The target was SirA, the sporulation inhibitor of replication protein from Bacillus subtilis.

Target sequence: MERHYYTYLIKEEFANHYFGRESVMFELFQDYHWTSLEKQQYEMTEKQIQYITQPIPILHMHQRLKMNLNKTDYRQLDYIYRIALPKAKGHATFMMKEHMIEIVASGDYEAETIFFEVLRKVSPCFLAMDFNSKRYGWLNPVKERNFV

Starting minibinder: DQRKDWALEFARIKIENLREVRAESRRTGDDREFMRKFREFMEFLEDVFGWYGLEEEKEDFKRQAEELAG

Co-folded model of the target and the binder:
């Protein structure tokens, strides 16, 4: 079964405030991604999302991915990274966009965990959301988030 | 409307963040980060609060942010 994650870099003040109340954040993003909104309401919800998030640091992400995947068989085309686990146990695709990262994975959950481990090393404020399965969470343990 | 509630809560959170950032700017003498966040907040209030018709709340948050700016 395929898993699809939408991953956002949340601004620190909002990540700190919503720690322990992640369902509120999930509802906002679910409203944006899953609800059929009128064009103007969609654009306004997008402004709210962009206000609480940061752009993906694309150049930094490329450097961190290459460093952390140097012993993993991976393929890259532009902003897309693909990995496959040994013996076809799983695959994951990591797609960077200006304000969000999509991760699509199948098979063993280890596949997407490889990418999540890279992200948690970059920032404690990445929130990953799977709307189909209603799973979500911070990629870094929540207690570390409250210190400078 | 839940979207209005989110906008109001985001503004309350940002005012407290602006207060913290302003205190740091006074300590260091560098206000570049405060001014950047202040301008972003004012734009957010005009766009989002204007859209939802939250005019009294918009002017109140503007006044609070302007007091922090000095």
């Amino acid at each position: 079964m395929e898993r699809h994650y939408y991953t956002y870099l949340i601004k620190e003040e909002f990540a700190n405030h919503y720690f322990g109340r992640e369902s509120v954040m999930f509802e906002l993003f679910q409203d944006y991604h899953w609800t059929s909104l009128e064009k103007q309401q969609y654009e306004m919800t997008e402004k709210q999302i962009q206000y609480i998030t940061q752009p993906i640091p694309i150049l930094h992400m490329h450097q961190r991915l290459k460093m952390n995947l140097n012993k993993t068989d991976y393929r890259q085309l532009d902003y897309i990274y693909r990995i496959a686990l040994p013996k076809a146990k799983g695959h994951a695709t990591f797609m960077m966009k200006e304000h969000m990262i999509e991760i699509v994975a199948s098979g063993d959950y280890e596949a997407e965990t490889i990418f999540f481990e890279v992200l948690r090393k970059v920032s404690p404020c990445f929130l990953a959301m799977d709307f189909n399965s209603k799973r979500y969470g911070w990629l870094n343990p929540v207690k570390e988030r409250n210190f400078v | 409307d839940q979207r209005k509630d989110w906008a109001l809560e985001f503004a309350r959170i940002k005012i407290e963040n602006l207060r913290e950032v302003r205190a740091e700017s006074r300590r260091t003498g560098d206000d570049r980060e405060f001014m950047r966040k202040f301008r972003e907040f004012m734009e957010f209030l005009e766009d989002v609060f204007g859209w939802y018709g939250l005019e009294e709340e918009k002017e109140d948050f503007k006044r609070q942010a302007e007091e922090l700016a000095g």

Every structure and every effect on binding described here was computed, not measured.

The first design carried W6Y/E9V in the binder's first helix. Trp6 had rested against the target's Glu27, Leu28 and Asp31, while Glu9 hydrogen-bonded to its Tyr18. The modelled interface deteriorated sharply, and the starting sequence remained the working design. The binder could not be placed reliably, so a smaller ring and a lost hydrogen bond were only possible explanations.

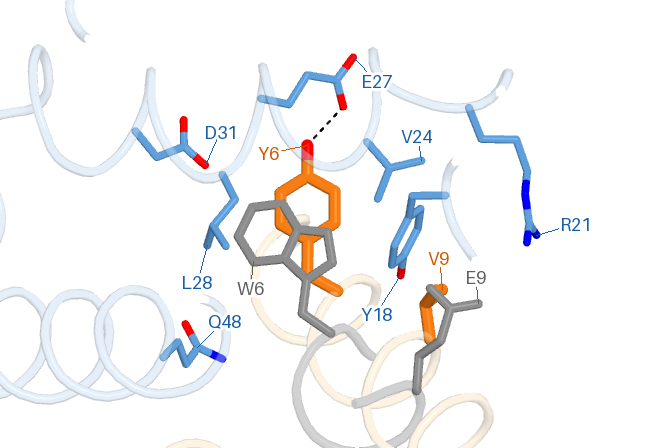
W6Y/E9V near target Tyr18, Glu27, Leu28 and Asp31, with old side chains gray, new ones orange and target residues blue. In every panel, a dashed line is a polar contact in that particular model; the description keeps to bonds found in a majority of the models.

Further along that helix came K14L/N17W. Lys14 had formed a salt bridge with target Glu13 and touched Phe14 and Tyr51; Asn17 also met Glu13. The pair was predicted to weaken binding and was dropped. Leucine retained only target Phe14, while tryptophan lay against Glu12 and Glu13, perhaps too acidic a setting for a large hydrophobic ring.

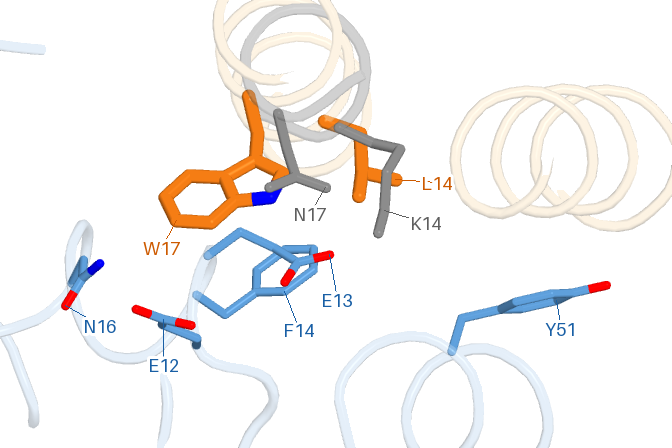
K14L/N17W beside target Glu12, Glu13, Phe14 and Tyr51.

W6R/I13V replaced Trp6 along with Ile13, which had touched target Glu13, Phe14, His17 and Tyr18. This was expected to be a stronger binder and became the working design. Arg6 lay along target Val24 and Leu28, its charge plausibly suiting the acids nearby. The smaller Val13 gave up target Tyr18, and binder Glu9 gained a hydrogen bond to target His17. Either mutation could have been responsible.

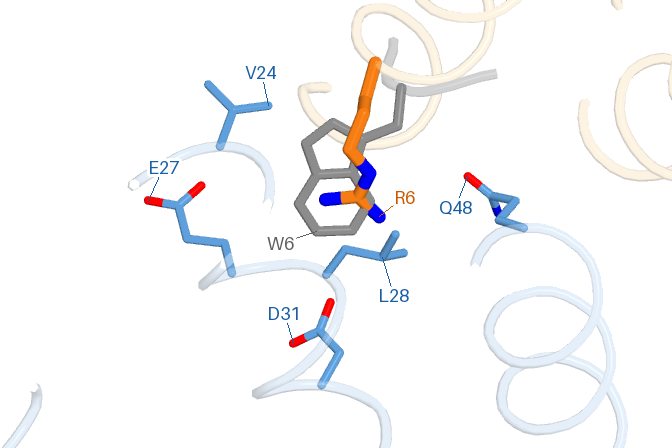
W6R among target Val24, Glu27, Leu28 and Asp31.

F10I/W51Y changed both helices. Phe10 had nestled among target Phe14, Tyr18, Leu28 and Ile52, while Trp51, in the second helix, covered target Gln40 and Met44. By the model, this design was far less likely to bind, and it was discarded. The new tyrosine kept both neighbors and hydrogen-bonded to target Gln41, but Ile10 lost Tyr18 and Leu28, suggesting a poorly filled hydrophobic pocket.

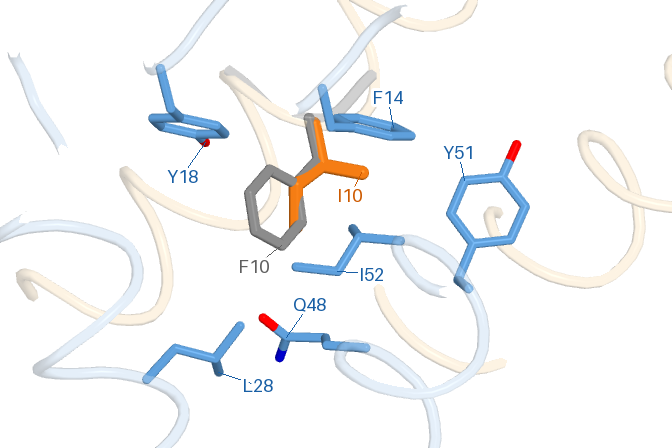
F10I among target Phe14, Tyr18, Leu28 and Ile52.

F41D/W51M altered Trp51 again, together with second-helix Phe41, which had only grazed target Tyr51. The combination was predicted to be damaging and was set aside. Asp41 hydrogen-bonded to that tyrosine, while Met51 held target Met44 but lost Gln40. The new bond may not have repaid the removal of aromatic surface.

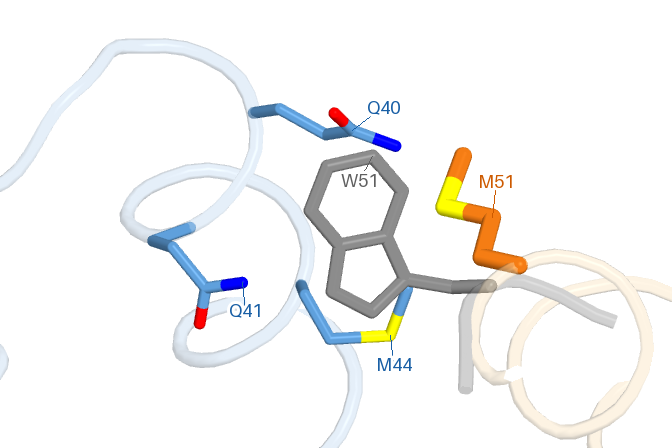
W51M beside target Gln40, Gln41 and Met44.

R6W/E9D restored tryptophan where Arg6 met target Val24 and Leu28, and shortened Glu9, which reached target His17, Tyr18 and Arg21. The mutations were predicted to be tolerated, with no real gain, so the working design stood. Trp6 recovered target Glu27 and Asp31, whereas Asp9 kept only the hydrogen bond to Tyr18. A gain and a loss may have cancelled, or both may have mattered little.

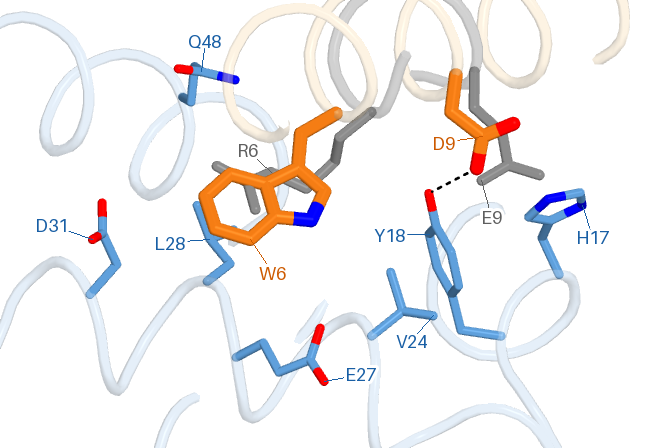
R6W/E9D with target His17, Tyr18, Glu27, Leu28 and Asp31.

Next came A7S/D47E. Ala7, in the first helix, had no lasting target contact; Asp47, in the second, formed a salt bridge with target Lys47. The modelled interface probably deteriorated, and neither mutation was kept. Glu47 preserved the bridge. Ser7 hydrogen-bonded to target Gln48 as binder Tyr52 lost its own bond there, so serine may have displaced a useful partner.

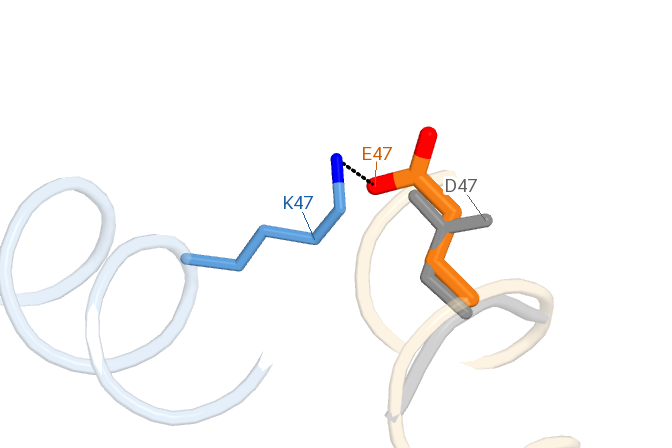
D47E opposite target Lys47.

R6I/W51I put isoleucine both where Arg6 touched target Val24 and Leu28 and where Trp51 touched Gln40 and Met44. The result was expected to be a much weaker binder and was rejected. Ile6 kept only Val24, Ile51 retained both neighbors, and binder Glu9 lost target His17. Short, branched side chains perhaps covered these surfaces less well.

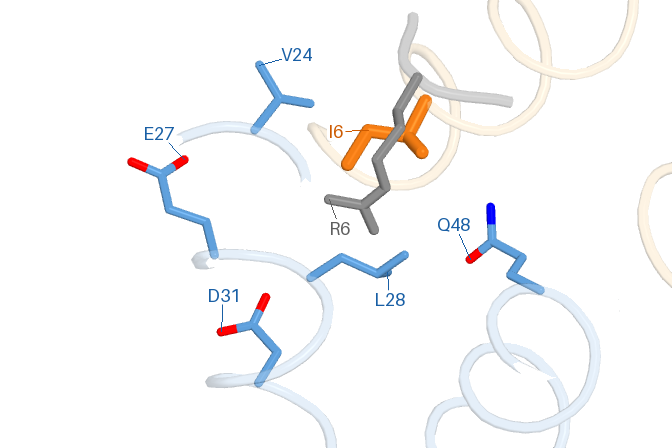
R6I near target Val24, Glu27, Leu28 and Asp31.

F41H/Y52H introduced histidines into the second helix, replacing Phe41 at the edge of target Tyr51 and Tyr52, the hydrogen-bond partner of target Gln48. This was predicted to weaken binding greatly and went no further. His41 hydrogen-bonded to the target tyrosine, while His52 touched Met44 and lost the Gln48 bond, possibly because it lacked tyrosine's reach.

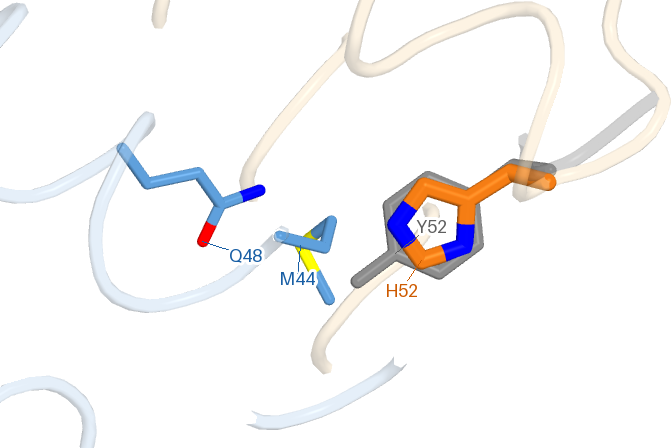
Y52H beside target Met44 and Gln48.

N17H/W51Y changed Asn17, against target Glu13, and Trp51, over target Gln40 and Met44. The modelled interface improved, making this the working design. Binder His17 stayed against Glu13, and binder Tyr51 spanned Gln40, Gln41 and Met44, where a ring with a polar tip seemed a reasonable match. Neither mutation was tested alone, but the result pointed to F10I as the likelier problem in F10I/W51Y.

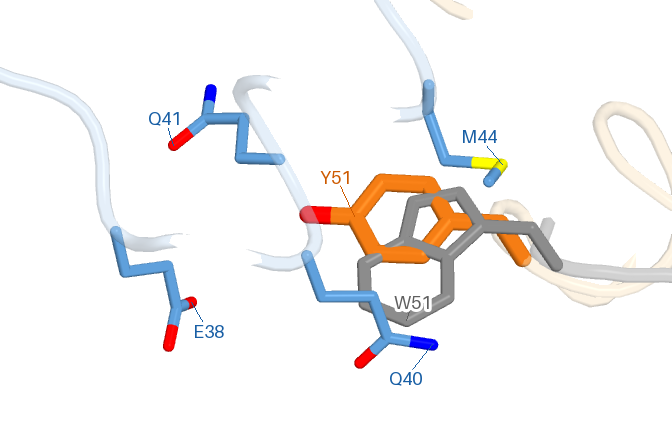
W51Y with target Glu38, Gln40, Gln41 and Met44.

K14E/D47E reversed the charge of Lys14, which bridged to target Glu13 but also sat near target Lys11, and lengthened Asp47, opposite target Lys47. Predicted to be advantageous, both mutations were carried forward. Glu14 hydrogen-bonded to target Tyr51, and Glu47 kept its salt bridge. Although Glu14 now faced a like charge, binder Lys37 took over the pairing with target Glu13. Relief of the repulsion from Lys11 may have helped.

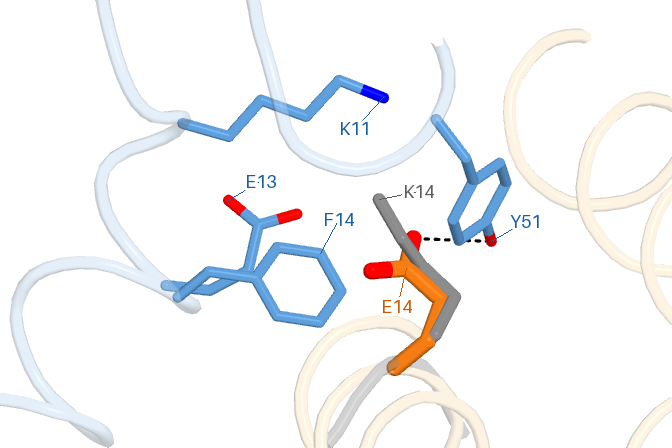
K14E among target Lys11, Glu13, Phe14 and Tyr51.

In Q2R/F49L, first-helix Gln2 had just brushed target Glu27, and second-helix Phe49 had no persistent target partner. The pair was predicted to strengthen binding slightly and entered the working design. Arg2 formed a salt bridge with Glu27, a plausible source of the gain, although binder Glu14 lost its hydrogen bond. Leu49 stayed off the interface, but an effect within the binder remained possible.

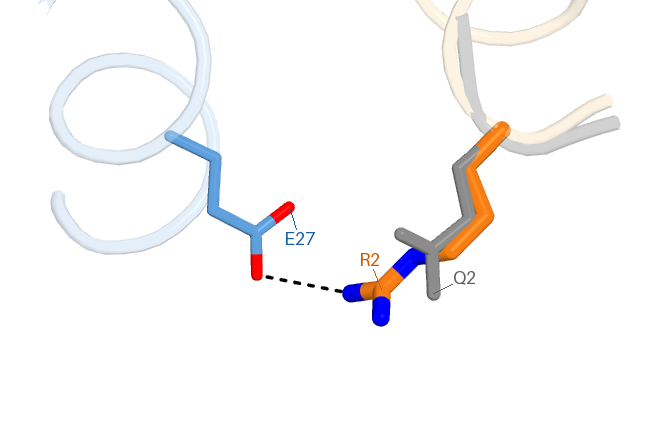
Q2R opposite target Glu27.

E9Y/F41Y placed tyrosines at Glu9, which bonded to target His17, Tyr18 and Arg21, and at the peripheral Phe41, near target Tyr51. The model made this design much less likely to bind, and it was dropped. Tyr41 remained marginal. Tyr9 kept the same neighbors but lost the Arg21 salt bridge and the Tyr18 hydrogen bond, suggesting that a carboxylate suited this site better than a bulky ring.

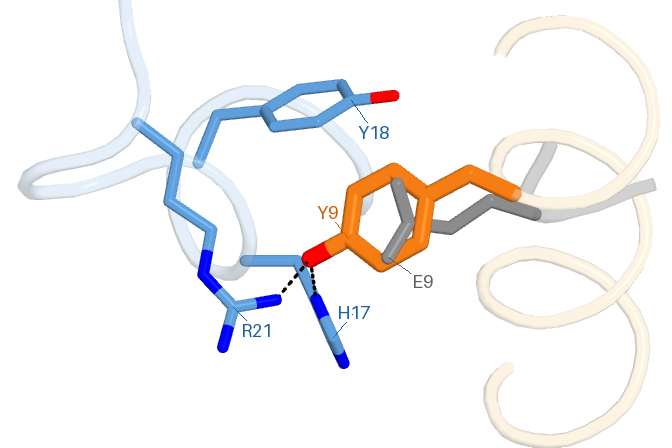
E9Y beside target His17, Tyr18 and Arg21.

R3N/F44W replaced first-helix Arg3, which paired with target Asp31 and touched Gln41, and second-helix Phe44, which leaned on target Tyr51. A weaker binder was expected, so the working design stayed. Trp44 kept its partner, but Asn3 scarcely reached the target. Losing the long, charged side chain was the likelier cause, even though binder Arg2 picked up Asp31.

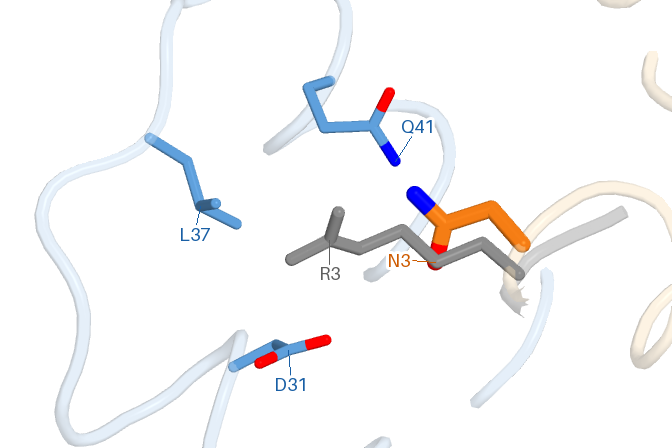
R3N near target Asp31, Leu37 and Gln41.

R2K/F10A exchanged Arg2, the partner of target Glu27, for lysine and removed the ring of Phe10 from its hydrophobic pocket. The mutations were predicted to be damaging and were not kept. Lys2 hardly met Glu27, Ala10 touched only target Phe14, and binder Glu9 lost its hydrogen bond to target Tyr18. Both the emptied pocket and the broken salt bridge could have contributed.

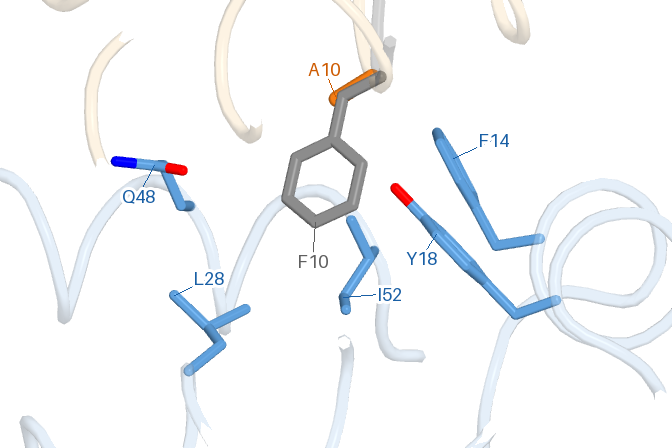
F10A among target Phe14, Tyr18, Leu28 and Ile52.

The best design overall carried Q2R/W6R/I13V/K14E/N17H/D47E/F49L/W51Y and was expected to be a far stronger binder than the start, with a confidently modelled interface.

Its sequence: DRRKDRALEFARVEIEHLREVRAESRRTGDDREFMRKFREFMEFLEEVLGYYGLEEEKEDFKRQAEELAG

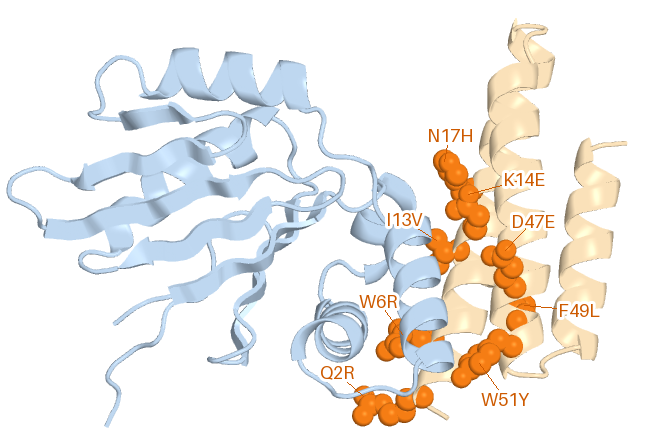
The final complex, with SirA pale blue, the binder pale orange and side chains that differ from the start as orange spheres.

The predictions favored a hydrophobic center surrounded by matched charges, though paired mutations left each residue's role an inference. On the binder's first helix, Phe10 filled the pocket of target Phe14, Tyr18, Leu28 and Ile52, with Val13 alongside. Arginines at positions 2, 3 and 6 met target Glu27 and Asp31, while an acid at 9 suited target His17, Tyr18 and Arg21. Binder Glu14 lay against target Tyr51, and binder His17 against target Glu13.

On the second helix, the favored arrangement had Lys37 facing target Glu13, Phe44 against target Tyr51 and an acid at 47 opposite target Lys47. An aromatic ring at 51 covered target Gln40 and Met44, while binder Val48 and Tyr52 held target Gln48. The predictions argued against designs that shrank Phe10, removed the acid at 9, shortened Arg3 or Tyr52, put hydrophobic residues at both 14 and 17, or gave up the ring at 51.